# Nanobody mutants against an AHSA1-like N-terminal domain

The target is the Activator of Hsp90 ATPase AHSA1-like N-terminal domain-containing protein from Mucoromycota.

Target sequence: MSNWKNPNNWVNKNCFTWAKKYFSEELEGLEAQKDGHEVSINKIEDLSGDCDLNMRKGKIITIYDMALKLGFQGTLADGTEVIGSITIPEVAHDSEIDDYVFNISITDDSSAKQAIKPLIRKQLQPLICEKLDKFAGVMVETHGSDVYIEQGKLNNPPADQATNASA

Starting nanobody sequence: QVQLVESGGGLVQAGGSLRLSCAASGSFDIILIMGWYRQAPGKQRELVAAITSSGIINYADSVKGRFTISRDNAKNTVYLQMNSLKPGDTAVYYCNLVTLYEREFYSYWGQGTQVTVSS

Computed backbone of the complex, before any changes:
Amino acid sequence: MSNWKNPNNWVNKNCFTWAKKYFSEELEGLEAQKDGHEVSINKIEDLSGDCDLNMRKGKIITIYDMALKLGFQGTLADGTEVIGSITIPEVAHDSEIDDYVFNISITDDSSAKQAIKPLIRKQLQPLICEKLDKFAGVMVETHGSDVYIEQGKLNNPPADQATNASA
Amino acid sequence: QVQLVESGGGLVQAGGSLRLSCAASGSFDIILIMGWYRQAPGKQRELVAAITSSGIINYADSVKGRFTISRDNAKNTVYLQMNSLKPGDTAVYYCNLVTLYEREFYSYWGQGTQVTVSS
Repeated sequence: MSNWKNPNNWVNKNCFTWAKKYFSEELEGLEAQKDGHEVSINKIEDLSGDCDLNMRKGKIITIYDMALKLGFQGTLADGTEVIGSITIPEVAHDSEIDDYVFNISITDDSSAKQAIKPLIRKQLQPLICEKLDKFAGVMVETHGSDVYIEQGKLNNPPADQATNASA
Repeated sequence: QVQLVESGGGLVQAGGSLRLSCAASGSFDIILIMGWYRQAPGKQRELVAAITSSGIINYADSVKGRFTISRDNAKNTVYLQMNSLKPGDTAVYYCNLVTLYEREFYSYWGQGTQVTVSS
């Protein structure tokens, strides 16, 4: 008496638009400061790739592989302003917390501006990693029940041959 | 792996109240979502209410202000208090759980309990 079990009717939800909003809400405004230096993430410069939630035989499967580019702004203790980006080339469903790669690029780079990098690596990256590590659980918590019900069972009216509202 | 025991359905007059219960047992690390869905004959199954482990509660617009979802984590039980019932609430009500177990996510469904609201 299972209302959800059909091996040929997969339920899938594209979560990319949600993911874009979620990363903006959670990552923009993250900040760190140490030794008079400060830095913050001020925008999501780019998010690309795929982000889906899928149901198979009562198992909810997160399927994502995205590239994320963050803009940052900082000020060194001497007043020097530093602007740049942090590129995380792979945010994937099988990423472990230690798997994330952070590529830091500084606009109009100079030797003085390099002081921002230890602040980012030691203080800001752990905050970003914590958010990334929680992403799959938050996605399932937000969308998991809707994916199972929304799509795979109710796309075609049974027996009545009513006009099909495609899903 | 997980068993769900639903109770509390039945026949009630319009304007009346019912309280549904769903108790979970079996293998899980965390119950991420506990929820109630309903399906009337010839209609799509729809979300009624859900409550997450973080305390976020969602209600269908049609039941807001009349239904209250709650969970008892010590008993792994979710409740749906249904007040001011209308004939349009007549449906089979299903309990659904979304769990985390050994790093994997699972969805489980109860057998359903009939709620009938007479006018």

All structures and all changes in binding reported here were computed, not measured in an experiment. Residues are numbered sequentially along each chain.

## 1. S54→P

The first mutant carried S54→P in CDR2. In the current lead, here the starting nanobody, S54 made only grazing contact with the target's E141. Predicted affinity decreased sharply, and the mutant had no binding arrangement that could be trusted, so its new contacts cannot be described. Proline is more rigid than serine and may not suit this loop. The starting nanobody remained the current lead.

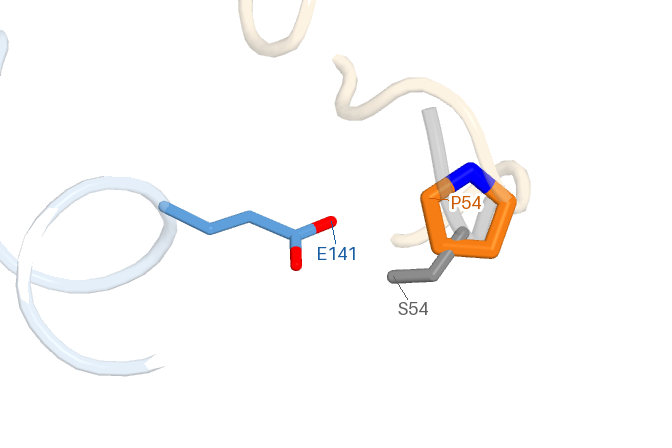
Close-up of S54→P laid onto the earlier design's pose, with the old side chain in gray, the new one in orange and the target's E141 in blue. Here and below, any dashes link polar atoms that lie close in one sampled model; the text follows the consensus of the predictions, so the two can differ.

## 2. L32→T + S53→A + V98→S

This mutant combined L32→T in CDR1, S53→A in CDR2 and V98→S in CDR3. In the lead, L32 lay against the target's V140, V98 lay against its I60, and S53 just reached E141. The combination was predicted to weaken binding severely, with no dependable placement on the target. Two hydrophobic side chains had become small polar ones, which probably suits V140 and I60 poorly, but the three mutations cannot be separated. None was kept.

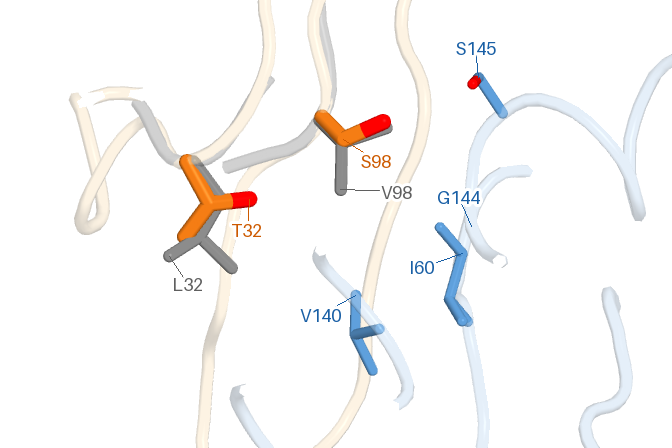
Close-up of V98→S and L32→T laid onto the earlier design's pose, with the target's I60, V140, G144 and S145.

## 3. Y106→D

The mutation Y106→D replaced a CDR3 tyrosine that rested on the target's K59. The modelled interface deteriorated drastically, and no reliable pose emerged. Aspartate's negative charge might have been expected to attract the positively charged K59, so the loss of the large aromatic side chain probably mattered more. The lead was unchanged.

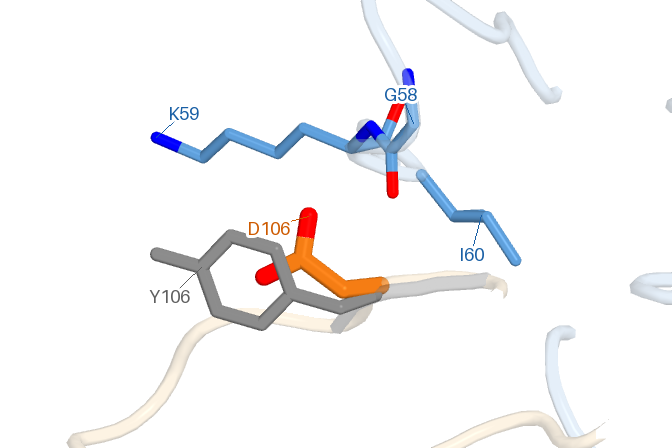
Close-up of Y106→D laid onto the earlier design's pose, with the target's G58, K59 and I60.

## 4. F105→Y

The mutation F105→Y added a hydroxyl group to a CDR3 phenylalanine. F105 paired backbone to backbone with the target's I60 and packed against I60, T62, A136, G137 and V140. Predicted affinity was essentially unchanged. The binder shifted slightly. Y105 kept the backbone pairing and its contacts with I60, G137 and V140, lost those with T62 and A136, and gained a side-chain hydrogen bond to the backbone of G137. Elsewhere, the binder's I33 now also touched G144 and S145. The new polar contact may have offset the lost packing. With no gain to carry forward, F105 stayed.

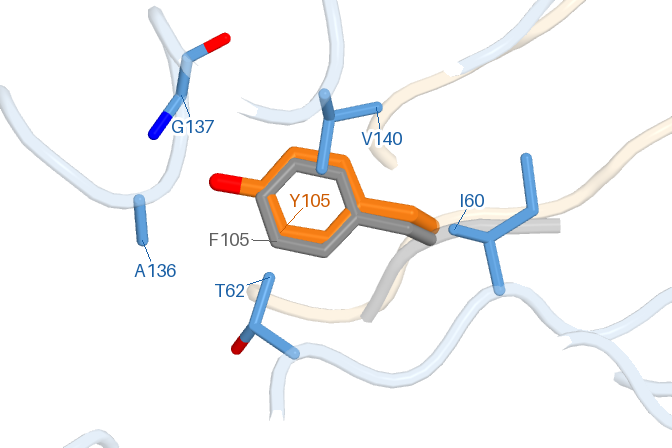
Close-up of F105→Y, with the target's I60, T62, A136, G137 and V140.

## 5. I33→Y + R103→N + S107→T

This mutant joined I33→Y in CDR1 to R103→N and S107→T in CDR3. I33 lay against the target's E141, and R103 came just within reach of E96. S107 paired backbone to backbone with G58 and touched I60. Predicted affinity fell steeply, and the model gave no arrangement firm enough to interpret. Which mutation was responsible cannot be told from this combination, and the contacts do not settle it. All three were dropped.

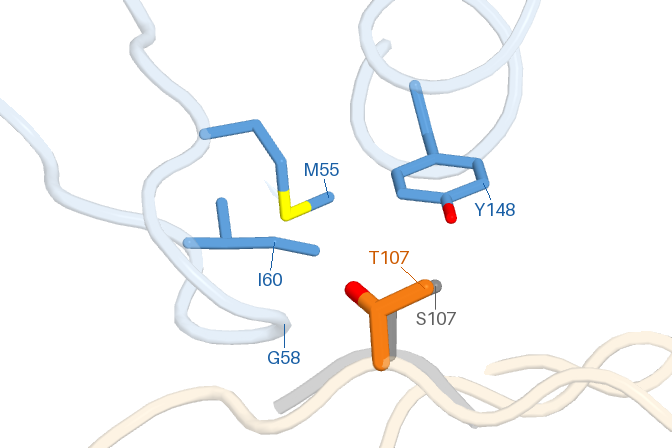
Close-up of S107→T laid onto the earlier design's pose, with the target's M55, G58, I60 and Y148.

## 6. S107→K

Here S107→K was made alone, at the CDR3 position whose backbone paired with the target's G58 and whose side chain touched I60. The mutant was predicted to bind less well, a plain loss. The nanobody adopted a different pose, in which K107 made a side-chain hydrogen bond to the backbone of K153 and the earlier contacts with G58 and I60 were gone. A long, charged side chain is probably a poor match for hydrophobic I60. Serine was retained at 107.

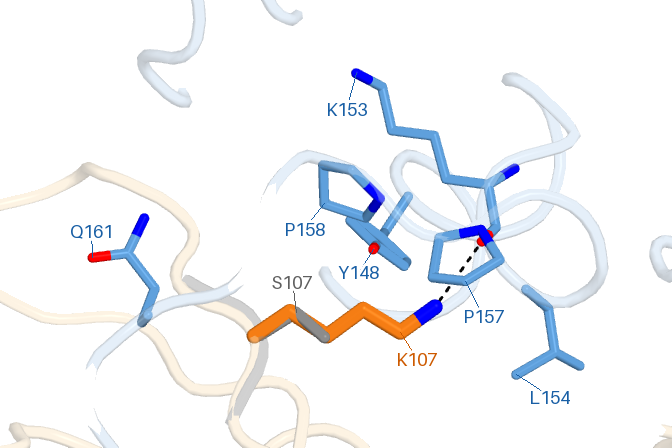
Close-up of S107→K, with the old binder laid onto the new pose and the target's Y148, K153, L154, P157, P158 and Q161.

## 7. L32→Y + I33→S + Y106→K

This mutant carried L32→Y and I33→S in CDR1 with Y106→K in CDR3. The lead used L32 against the target's V140, I33 against E141 and Y106 against K59. The modelled interface deteriorated severely, leaving no credible pose. Placing a lysine near the target's K59 brings two positive charges together, which may have contributed, although the other two mutations could equally have done the damage. The lead stood as before.

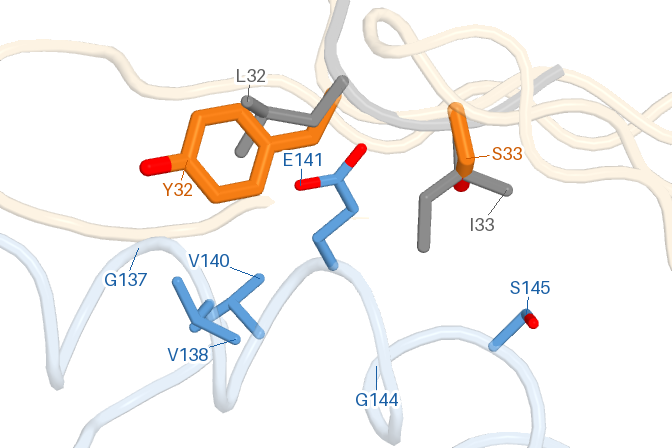
Close-up of L32→Y and I33→S laid onto the earlier design's pose, with the target's G137, V138, V140, E141, G144 and S145.

## 8. V98→L

The single mutation V98→L exchanged one hydrophobic CDR3 residue for a larger one. V98 had lain against the target's I60. Predicted affinity decreased plainly. The binder settled in a different pose, with L98 against Y148 instead of I60. Since leucine is also hydrophobic, its size or shape, rather than its polarity, is the likelier problem. V98 was kept.

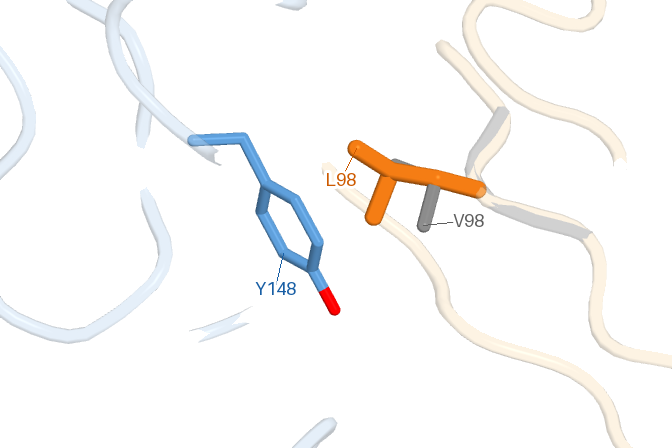
Close-up of V98→L, with the old binder laid onto the new pose and the target's Y148.

## 9. S107→M

The mutation S107→M placed a long, uncharged side chain where serine had touched the target's I60 and paired through its backbone with G58. This change was predicted to strengthen binding, by a clear margin. After a small shift in pose, M107 kept the backbone pairing with G58 and packed against M55 and Y148. In CDR2, the backbone of S53 gained a hydrogen bond to E141. The likely benefit is the greater hydrophobic contact at position 107. The S107→M mutant became the current lead.

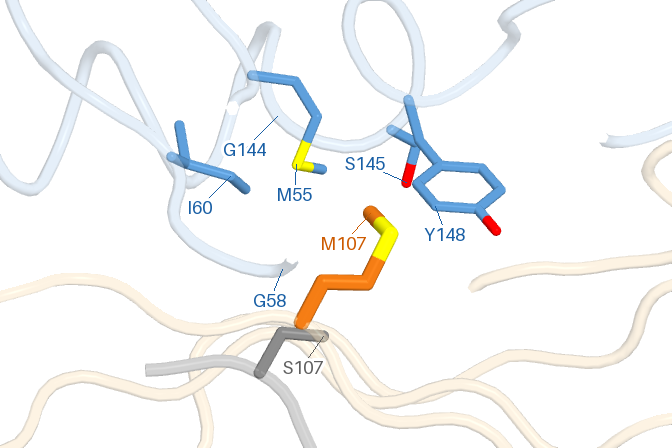
Close-up of S107→M, with the target's M55, G58, I60, G144, S145 and Y148.

## 10. V98→I + T99→V + Y106→F

Built on the S107→M lead, this mutant added V98→I, T99→V and Y106→F, all in CDR3. V98 lay against the target's I60, Y106 against K59, and T99 had no steady contact. Predicted affinity did not change appreciably. The pose shifted a little: I98 touched both I60 and G144, F106 stayed on K59, and V99 still touched nothing consistently. Each exchange was modest in size, which may be why the interface tolerated them together, but opposing effects cannot be excluded. The three mutations were not carried forward.

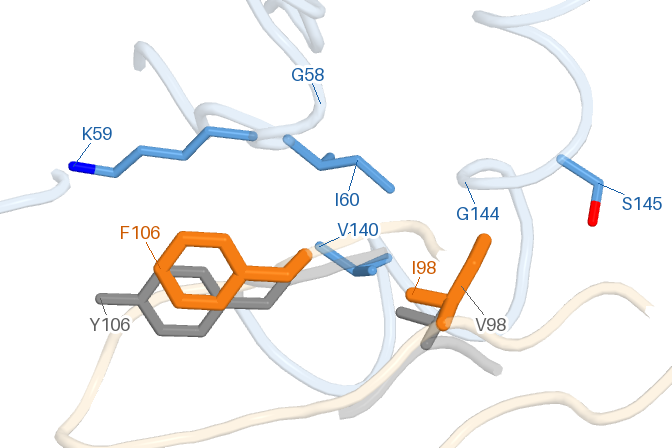
Close-up of V98→I and Y106→F, with the target's G58, K59, I60, V140, G144 and S145.

## 11. I33→Q

The mutation I33→Q put a polar side chain in CDR1 where isoleucine had packed against the target's E141. Binding was predicted to become far weaker. In the shifted pose, Q33 had only marginal contact with E141 and S145, and the binder's S54 lost its hydrogen bond to E141. A polar glutamine probably cannot replace the hydrophobic packing of isoleucine here. I33 therefore stayed in the lead.

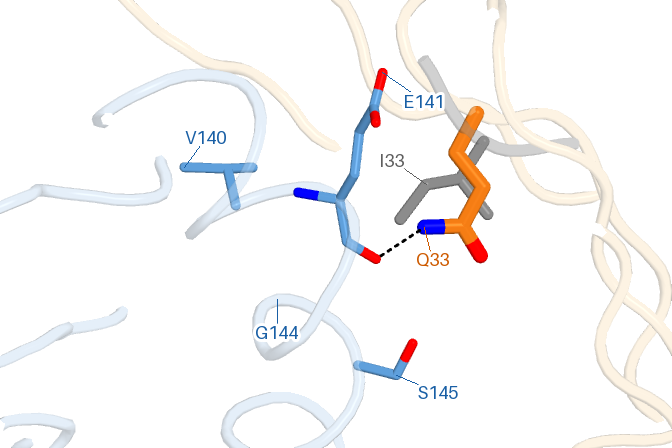
Close-up of I33→Q, with the target's V140, E141, G144 and S145.

## 12. L100→S

The mutation L100→S altered a CDR3 residue with no steady contact with the target. The modelled interface improved clearly. S100 made no steady contact either, but the pose shifted and the binder's R103 formed a salt bridge with the target's D133. That pairing of opposite charges may account for part of the gain; contacts at position 100 itself do not explain it. L100→S joined S107→M in the new lead.

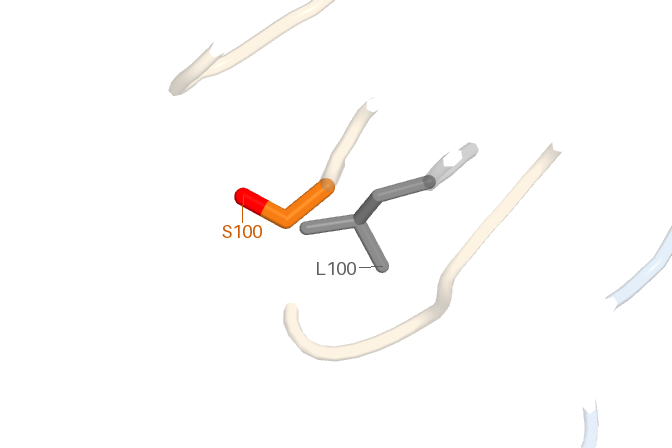
Close-up of L100→S, where no target residue is close enough to be drawn.

## 13. I33→V + V98→I + M107→V

This mutant made three hydrophobic exchanges: I33→V in CDR1, with V98→I and M107→V in CDR3. I33 packed against the target's E141 and V98 against I60. M107 touched M55, I60 and Y148 while its backbone paired with G58. Predicted affinity increased clearly. V33 and V107 preserved the contacts of the residues they replaced, while I98 reached G144 and Y148 as well as I60. The binder's N96 gained a hydrogen bond and packing contact with Y148, whereas T52 lost a hydrogen bond to E141. Broader contact around Y148 may have helped, but the gain cannot be assigned to one mutation. All three entered the lead, alongside L100→S.

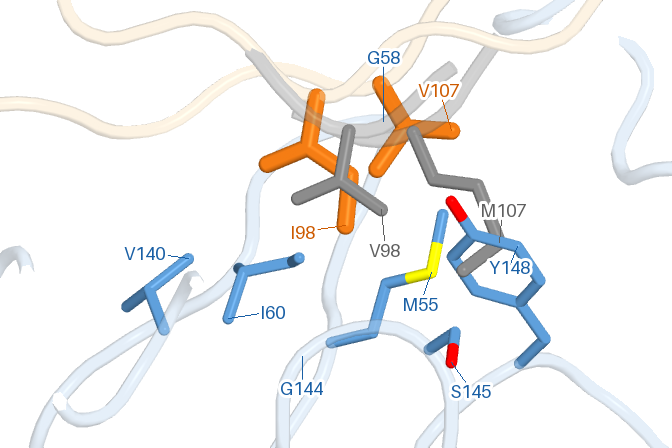
Close-up of M107→V and V98→I, with the target's M55, G58, I60, V140, G144, S145 and Y148.

## 14. Y106→F

Y106→F was now tested alone, removing the hydroxyl from the CDR3 tyrosine that rested on the target's K59. The change left predicted affinity about where it was. F106 kept its contact with K59 and added one with A162. The aromatic ring, common to both residues, therefore seems to matter more than the hydroxyl. The lead retained Y106.

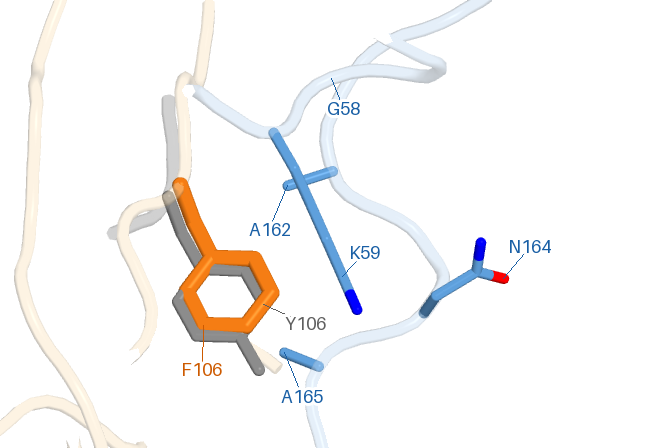
Close-up of Y106→F, with the target's G58, K59, A162, N164 and A165.

## 15. S53→V + S54→P + F105→S

This mutant combined S53→V and S54→P in CDR2 with F105→S in CDR3. In the lead, S53 and S54 each bonded to the target's E141 through both backbone and side chain. F105 paired with the I60 backbone and packed against I60, T62, A136, G137 and V140. Predicted affinity collapsed, and no trustworthy pose remained. Serine is too small and polar to replace phenylalanine's broad hydrophobic contact, a probable contributor, though the CDR2 changes may also have been harmful. The lead was left intact.

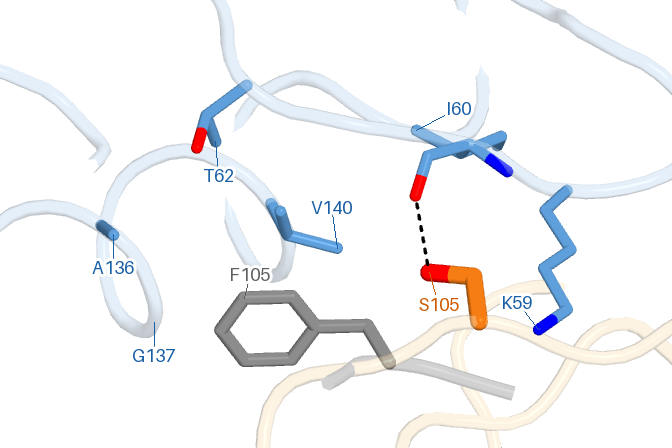
Close-up of F105→S laid against the target's K59, I60, T62, A136, G137 and V140.

## 16. V107→L

The mutation V107→L enlarged a CDR3 side chain that touched the target's M55, I60 and Y148, at a position whose backbone paired with G58. The mutant was predicted to bind plainly less well. L107 kept the backbone pairing and the contacts with I60 and Y148, but no longer packed against M55. That lost hydrophobic contact may explain some of the decline. Valine remained at 107.

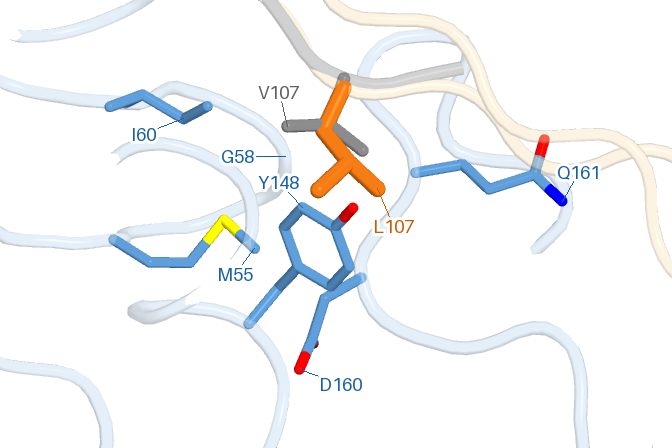
Close-up of V107→L, with the target's M55, G58, I60, Y148, D160 and Q161.

## 17. Y108→W

The mutation Y108→W exchanged one aromatic CDR3 residue for a larger one. Y108 had packed against the target's N164 and A165. The modelled interface neither improved nor deteriorated noticeably. The pose shifted, and W108 packed against A162 instead. One set of contacts seems to have substituted for the other. Y108 was retained.

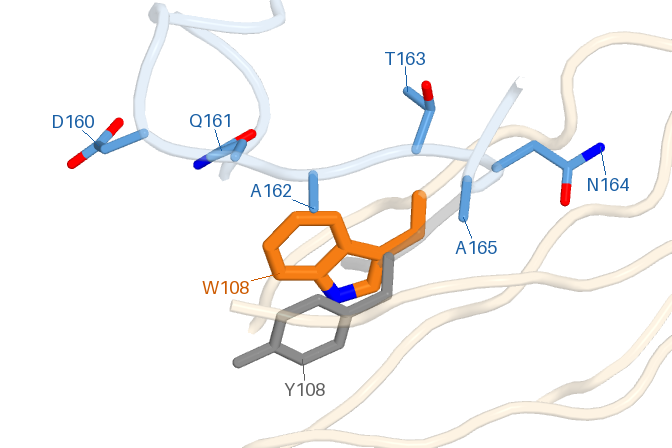
Close-up of Y108→W, with the target's D160, Q161, A162, T163, N164 and A165.

## 18. Y108→F

At the same position, Y108→F removed the hydroxyl but kept the aromatic ring that had rested on the target's N164 and A165. Predicted affinity again held steady. F108 packed against A162 rather than the two earlier residues. The hydroxyl is probably not important here, as it made no recorded hydrogen bond to the target. The lead kept its tyrosine.

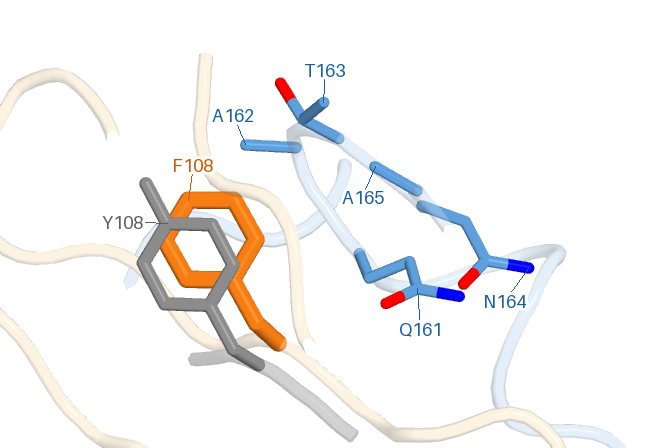
Close-up of Y108→F, with the target's Q161, A162, T163, N164 and A165.

## The best design

The best design was the mutant from section 13. It differs from the starting nanobody by I33→V, V98→I, L100→S and S107→V, and its predicted affinity is far higher. The model places its interface with confidence.

Final nanobody sequence: QVQLVESGGGLVQAGGSLRLSCAASGSFDIILVMGWYRQAPGKQRELVAAITSSGIINYADSVKGRFTISRDNAKNTVYLQMNSLKPGDTAVYYCNLITSYEREFYVYWGQGTQVTVSS

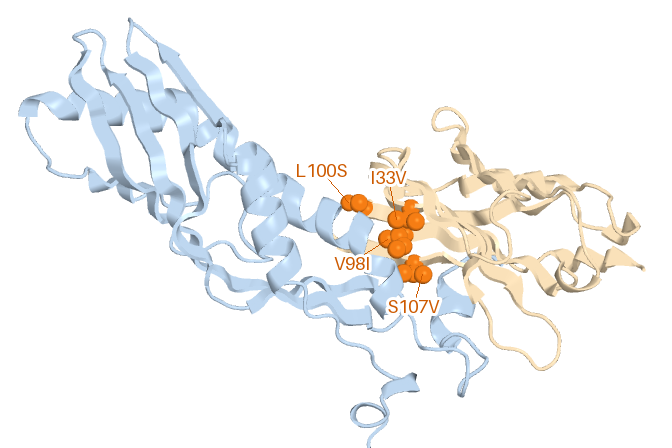
The whole final complex, with the target in pale blue, the binder in pale orange and the side chains that differ from the start shown as orange spheres.

## What this target wants from a binder

The predictions favor a hydrophobic CDR3 core. Position 105 needs a large aromatic residue against I60, G137 and V140; phenylalanine and tyrosine scored alike. Position 98 favors valine or isoleucine near I60, while leucine weakened predicted binding. At 107, methionine improved on serine, and valine was preferred to leucine. Lysine was unfavorable there. Throughout, shape mattered as well as hydrophobicity.

Positions 106 and 108 favor aromatic residues near K59 and the 162–165 stretch, with little dependence on the tyrosine hydroxyl. Aspartate at 106 was strongly unfavorable.

In CDR1, position 33 favors isoleucine or valine against E141, and glutamine was a poor substitute. L32 suits V140, although its replacements were tested only in combinations. In CDR2, S53 and S54 offer hydrogen bonds to E141. Proline at 54 is best avoided; the evidence on replacing S53 is confounded by accompanying mutations.

Charge pairs complete the interface: R103 with D133, and E104 with K59. Keeping them is reasonable, though neither was tested by a mutation of its own. Serine at 100 was favored over leucine without touching the target, a reminder that direct contacts do not explain every predicted gain.